The target is bacterial translation initiation factor IF-1.

Target sequence: MAQSRNQAIDGVVTEALPNTMFKVELSDGREILATLKGILRRRYVRIFPGDNVKVEMTQYDKDRGRIVFKYRK

Starting antibody Fv, with heavy (HC) and light (LC) chains each numbered sequentially: VH: QVQLVQSGAEVKKPGASVKVSCKASGYTDLNTFMNWMRQAPGQGLEWMGWIFILLAYAKYADKFQGRVTFTLDTSISTAYMELSRLRSDDTAVYYCARDDMSLGTIEYWGQGTLVTVSS VL: DVVMTQSPLSLPVTLGQPASISCRSSQSLMNSLGFNRLHWYLQKPGQSPQLLIYKASNRASGVPDRFSGSGSGTDFTLKISRVEAEDVGVYYCMQDYQTPYTFGQGTKLEIK

Folding the sequences together gives this model.
Amino acid sequence: MAQSRNQAIDGVVTEALPNTMFKVELSDGREILATLKGILRRRYVRIFPGDNVKVEMTQYDKDRGRIVFKYRK
Amino acid sequence: QVQLVQSGAEVKKPGASVKVSCKASGYTDLNTFMNWMRQAPGQGLEWMGWIFILLAYAKYADKFQGRVTFTLDTSISTAYMELSRLRSDDTAVYYCARDDMSLGTIEYWGQGTLVTVSS
Amino acid sequence: DVVMTQSPLSLPVTLGQPASISCRSSQSLMNSLGFNRLHWYLQKPGQSPQLLIYKASNRASGVPDRFSGSGSGTDFTLKISRVEAEDVGVYYCMQDYQTPYTFGQGTKLEIK
Repeated sequence: MAQSRNQAIDGVVTEALPNTMFKVELSDGREILATLKGILRRRYVRIFPGDNVKVEMTQYDKDRGRIVFKYRK
Repeated sequence: QVQLVQSGAEVKKPGASVKVSCKASGYTDLNTFMNWMRQAPGQGLEWMGWIFILLAYAKYADKFQGRVTFTLDTSISTAYMELSRLRSDDTAVYYCARDDMSLGTIEYWGQGTLVTVSS
Repeated sequence: DVVMTQSPLSLPVTLGQPASISCRSSQSLMNSLGFNRLHWYLQKPGQSPQLLIYKASNRASGVPDRFSGSGSGTDFTLKISRVEAEDVGVYYCMQDYQTPYTFGQGTKLEIK
């Protein structure tokens, strides 16, 4: 059940990059590149450095993830 | 095994430009950052900015904004830093340095390129 | 900009004795995940900097265990338990918590 295809991991955004990409430090210490999940893009969710996010990793993109949630402060 | 080899030392006059190259070997992943630092003789290190290699997107320290340009030629695994309108206080050793994304910080450094600006 | 302040700037040490270097930042370097974005580099004479410690306390690959890092927030320390001749050089702390990335002034370690 807690396999990589369904796992989400908390992170903090460290940089905003073009093409709705973000540099994210994950709670396990890795730096990865993430894009916004489509629903967040359609809702015009803005992501800034310092934002706390939840990232979904897939078995197909070991070095990439998708931001699926932005935490409120 | 990641190695960064920089171009050779340069002597320039005030007002000129310099372009330093940094060739990478032993890496294949474009999902990383090339940083540029400099070190004036007898002084500490100063970060000039980075370029995100995948998208060729650069971020510059405000001090250098407008005078420095980072570019890439990915066909030869080479990054470039060009500094224009040189002044004598631009005399320094210039370093390229690559992030290691698993460590989450800068790990690999080139050997440095001395740029001397003298009238 | 985050100001990084090292002390001492000059550190003469007898071979085999311990050494300690302090680094203080003008603001906290701890992110919301609890990681301190503070790193230590050694620049040996005539060489490029090399990574010693990342995220305050993690030794980089190949770094001897006589090197250790500690601290959190704004105050950080690098320790060498027994100084060897190969440890001579300038030690820098660096933050990449936010741009521009900034370095301490450097601490020159030399054998007296």

Nothing here was measured; all structures and effects on binding are computed predictions.

In this binder, HC N31Y with HC G104H is predicted to reduce binding sharply. In the parent, the best design so far, HC N31 rests against target L33 and hydrogen-bonds to target R64, while HC G104 grazes target E31. The variant cannot be placed reliably on the target. Either ring may be too bulky, but their effects cannot be separated, and both changes are dropped.

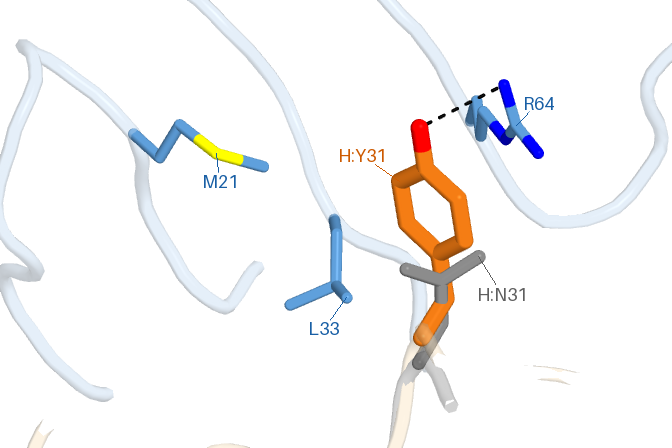
HC N31Y, with the old side chain in gray, the new one in orange and target M21, L33 and R64 in blue. Only one of the repeated predictions is pictured each time, with dashes for its possible hydrogen bonds; some don't hold up in repeat predictions, and the text doesn't count them.

HC L55I likely disfavors complex formation, and by a wide margin. The parent's leucine lies against target P18 and N19, whereas isoleucine yields no dependable bound structure. The two are equally large and both nonpolar, so shape may be what matters: isoleucine branches closer to the backbone. Leucine stays.

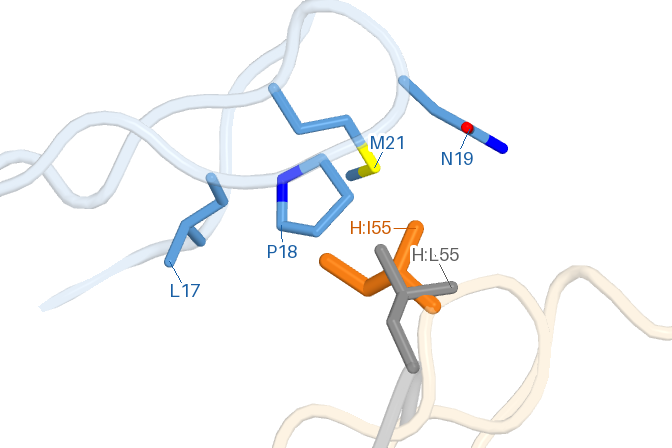
HC L55I beside target L17, P18, N19 and M21.

In silico, the LC F35R variant's affinity is on par with the parent's. Phenylalanine covers target E25, S27 and G29. Arginine still meets G29, forms a salt bridge with E25 and hydrogen-bonds to the backbone of target L26 and S27. However, LC L33 loses its packing with target L26, as does LC R37 with target E25. Gains and losses appear to cancel, and the change is not kept.

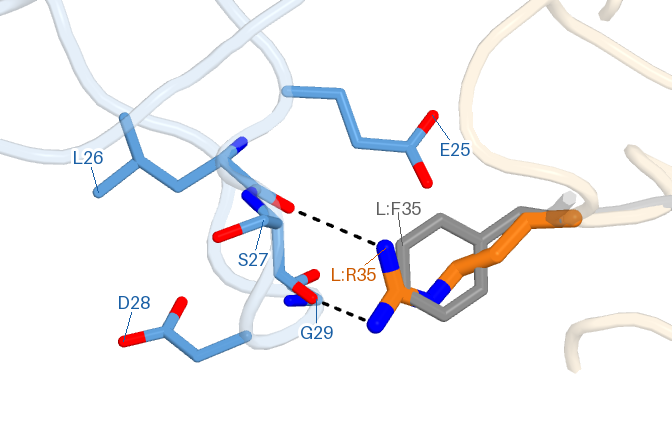
LC F35R with target residues E25 through G29.

In simulations of the complex, the variant with HC F52T and HC Y57W is predicted to bind far less favorably than the parent. HC F52 normally contacts the hydrophobic target residues L17, M21 and L33, and HC Y57 lies over target L17 and P18. With both replaced, no trustworthy placement emerges. Threonine may be too small and polar, or tryptophan too large. Neither change is retained.

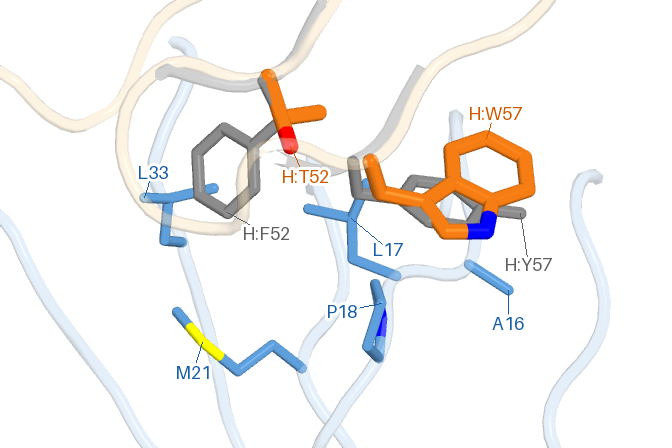
HC F52T and HC Y57W overlaid on the parent's pose, with target L17, P18, M21 and L33.

Computationally, the binder carrying HC I106T binds comparably to the parent. Neither side chain at this CDR-H3 position makes lasting contact with the target, which may be why added polarity matters little. The parent is unchanged.

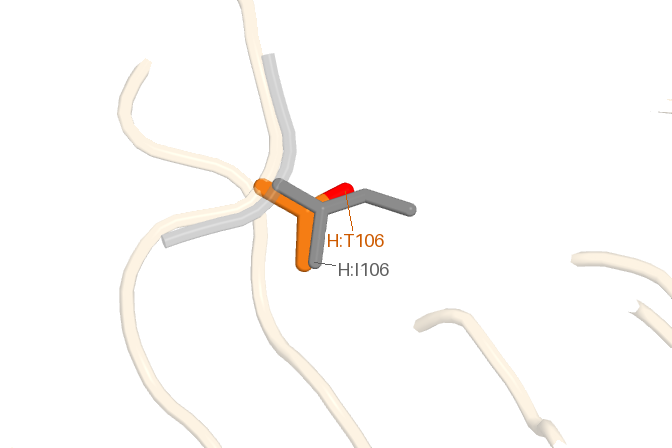
HC I106T, with no target residue near enough to draw.

HC N31T is predicted to make binding weaker. Threonine preserves the contact with target L33 but loses the hydrogen bond to target R64. Its short side chain probably cannot reach as far as the asparagine amide, and asparagine is retained.

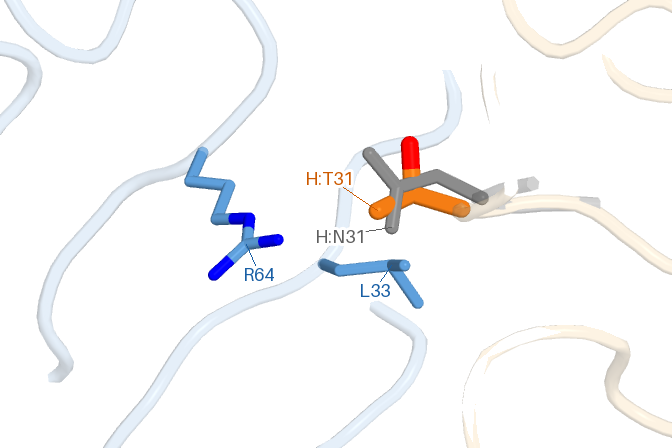
HC N31T beside target L33 and R64.

In this binder, LC R37S greatly reduces modelled binding. Arginine lies against target E25 and forms salt bridges with both it and target E31. The serine variant has no well-defined position on the target, plausibly because a short, neutral side chain cannot bridge the two carboxylates. The change is discarded.

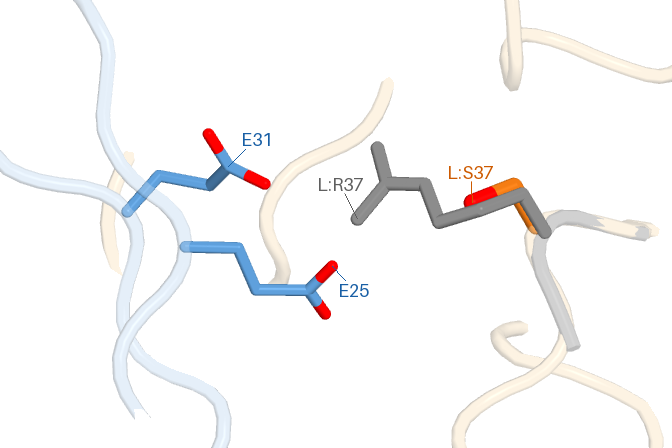
LC R37S overlaid on the parent's pose, with target E25 and E31.

HC Y57V is expected to strongly disfavor complex formation. Tyrosine spans target L17 and P18, and aromatic faces often stack well on proline. Valine gives no reliable complex to inspect, but may simply be too short to cover this surface. Tyrosine stays.

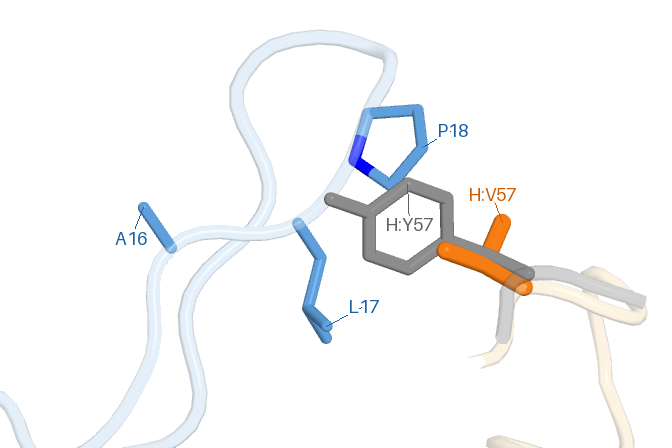
HC Y57V near target A16, L17 and P18.

In silico, the HC D99L variant's affinity improves over the parent's. Aspartate forms a salt bridge with target K23, which leucine only brushes, but nearby HC M101 gains packing against target I32 and L33. The salt bridge may not repay the cost of stripping water from the aspartate, and the added hydrophobic contact may also help. This variant becomes the parent.

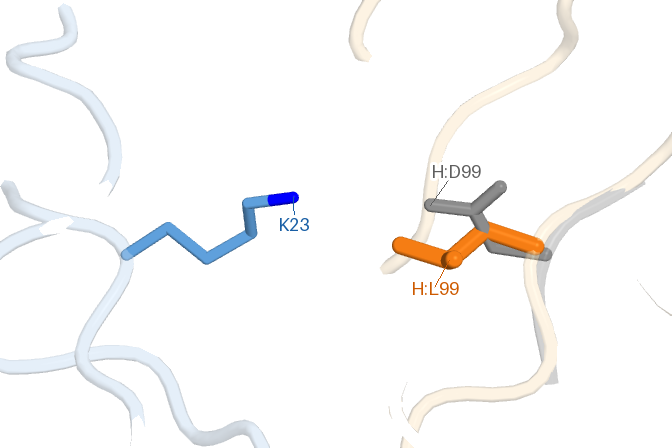
HC D99L beside target K23.

In simulations of the complex, the HC F52L variant is predicted to bind more favorably than the parent. Leucine keeps phenylalanine's contacts with target L17 and L33 and gives up target M21, while HC F33 now reaches target L33. A smaller side chain that is still hydrophobic may let its neighbors settle closer. The change is carried forward.

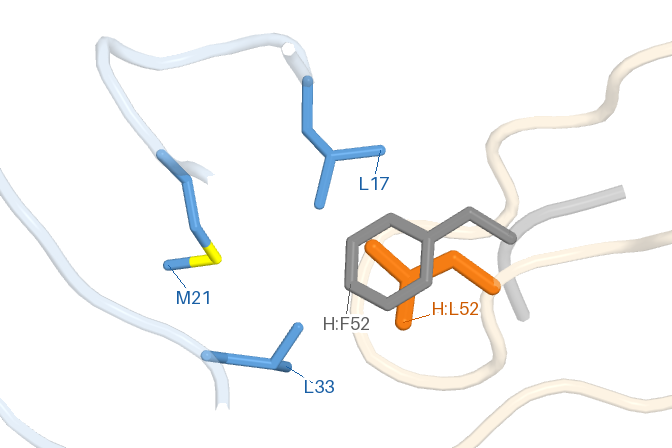
HC F52L with target L17, M21 and L33.

Computationally, the binder carrying HC G104Y binds very unfavorably compared with the parent. Glycine only skims target G29 and E31, yet with tyrosine the bound arrangement becomes uncertain. Together with the earlier variant containing histidine here, this suggests that there is no room for a ring, or that the loop needs glycine's backbone freedom. Glycine is kept.

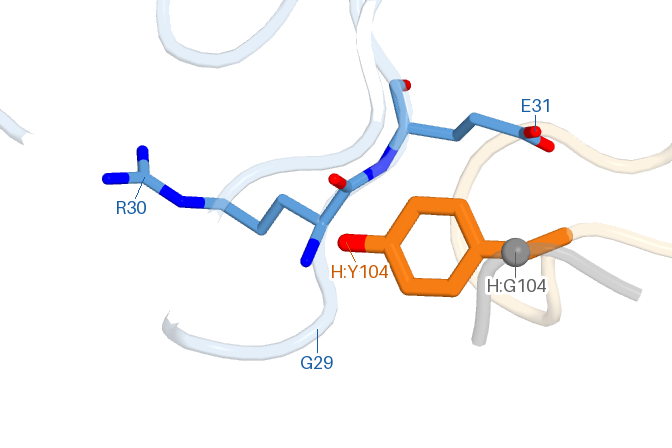
HC G104Y near target G29, R30 and E31.

HC S102A makes no appreciable difference to predicted binding. Serine and alanine both have only glancing contact with target G29 and R30, so the hydroxyl seems to contribute little. The parent keeps serine.

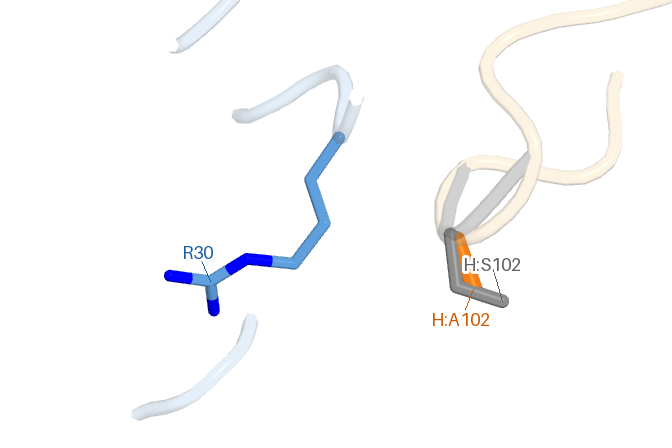
HC S102A beside target R30.

In this binder, HC D100N with HC T105V boosts predicted binding. Neither position steadily touches the target before or after, although HC L54 gains a contact with target L33. Removing a charge and a hydroxyl may alter how CDR-H3 sits, but the contacts do not establish this or show which change matters. Both pass into the new parent.

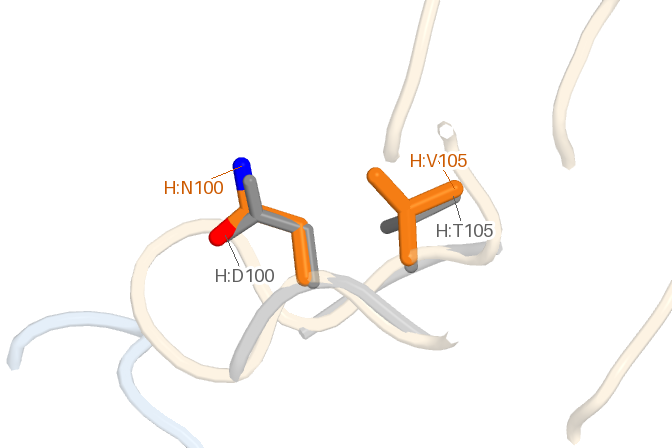
HC D100N and HC T105V, with no target residue near enough to draw.

HC S102A, tried on this new parent, likely leaves complex formation unaffected. Serine now lightly touches target K62 as well as G29 and R30, and alanine retains only the latter two. Such marginal contact appears dispensable, and the change is again left out.

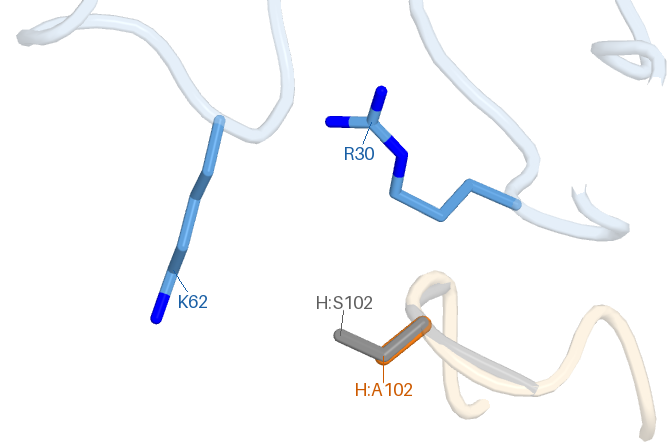
HC S102A with target R30 and K62.

In silico, the LC L29V variant's affinity roughly matches the parent's. Although it lies in CDR-L1, this position has no persistent target contact with either residue, and the loop seems to tolerate the smaller hydrophobic side chain. Leucine remains.

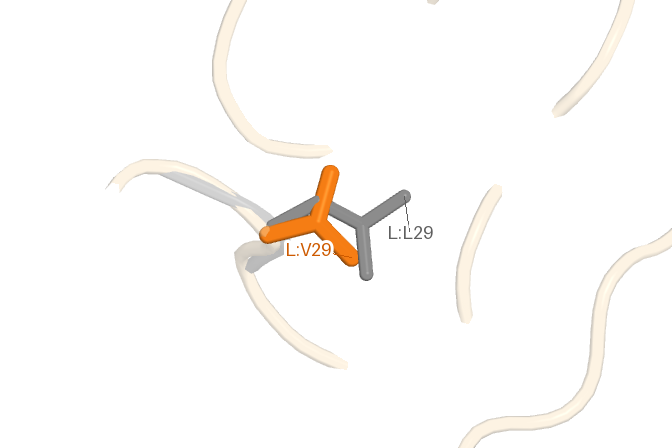
LC L29V, with no target residue close enough to show.

In simulations of the complex, the HC D29S variant is predicted to bind about as favorably as the parent. Aspartate sits near the like charge of target D63. Serine removes that pairing and hydrogen-bonds to D63, as HC N31 now does too. The contacts look better and do not explain the unchanged result, though water may screen the charges and compete for these bonds. The change is not adopted.

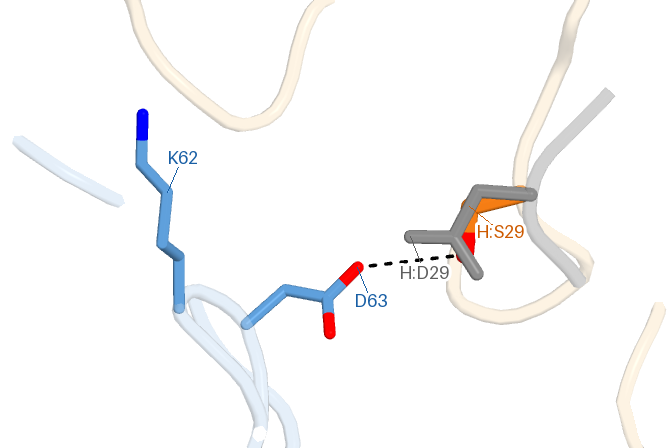
HC D29S beside target K62 and D63.

Computationally, the binder carrying LC R37K binds comparably to the parent. Lysine reproduces arginine's packing against target E25 and its salt bridges with target E25 and E31. Set beside the serine variant, this suggests that a long, positively charged side chain is what counts. The parent keeps arginine.

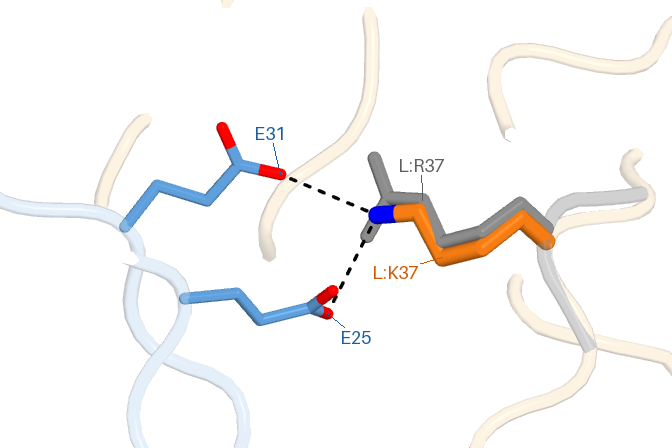
LC R37K with target E25 and E31.

The best design overall carries HC F52L, D99L, D100N and T105V, with the LC unchanged. It is predicted to bind far better than the starting Fv, and its interface is modelled with confidence.

Final sequence: VH: QVQLVQSGAEVKKPGASVKVSCKASGYTDLNTFMNWMRQAPGQGLEWMGWILILLAYAKYADKFQGRVTFTLDTSISTAYMELSRLRSDDTAVYYCARLNMSLGVIEYWGQGTLVTVSS VL: DVVMTQSPLSLPVTLGQPASISCRSSQSLMNSLGFNRLHWYLQKPGQSPQLLIYKASNRASGVPDRFSGSGSGTDFTLKISRVEAEDVGVYYCMQDYQTPYTFGQGTKLEIK

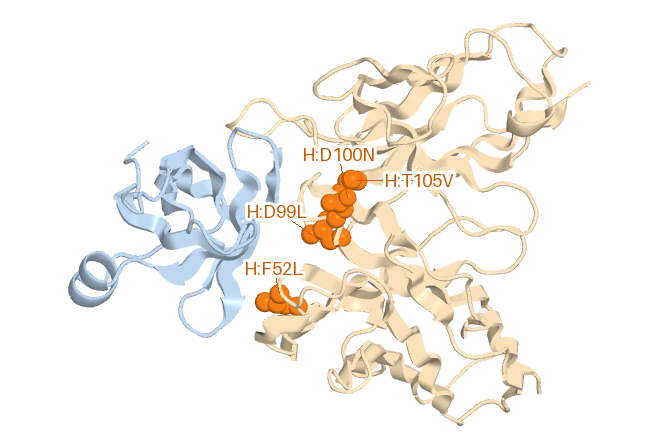
The whole final complex, with the target in pale blue, the binder in pale orange and side chains that differ from the start as orange spheres.

The predictions favor a binder that covers the target's hydrophobic L17, P18, M21 and L33 with closely fitting side chains. That means leucine over phenylalanine at HC 52, leucine at HC 55 and tyrosine at HC 57, supported by HC F33, W50 and L54. At HC 31 they favor asparagine, which in the final model lies against target L33, D63 and R64 without its original hydrogen bond.

The target's acidic E25 and E31 call for arginine or lysine at LC 37, with LC K55 and LC N31 also engaging E25. LC 35 accepts phenylalanine or arginine. In CDR-H3, where HC M101 pairs backbone to backbone with target E31, the predictions favor a less acidic, more hydrophobic loop: leucine at HC 99, even at the cost of a salt bridge, and HC N100 and V105 as a pair.

They argue against isoleucine at HC 55, valine at HC 57, threonine at HC 31, a short neutral residue at LC 37 and a bulky ring in place of HC G104. Extra polar contacts at HC 29 or LC 35 bring no predicted gain.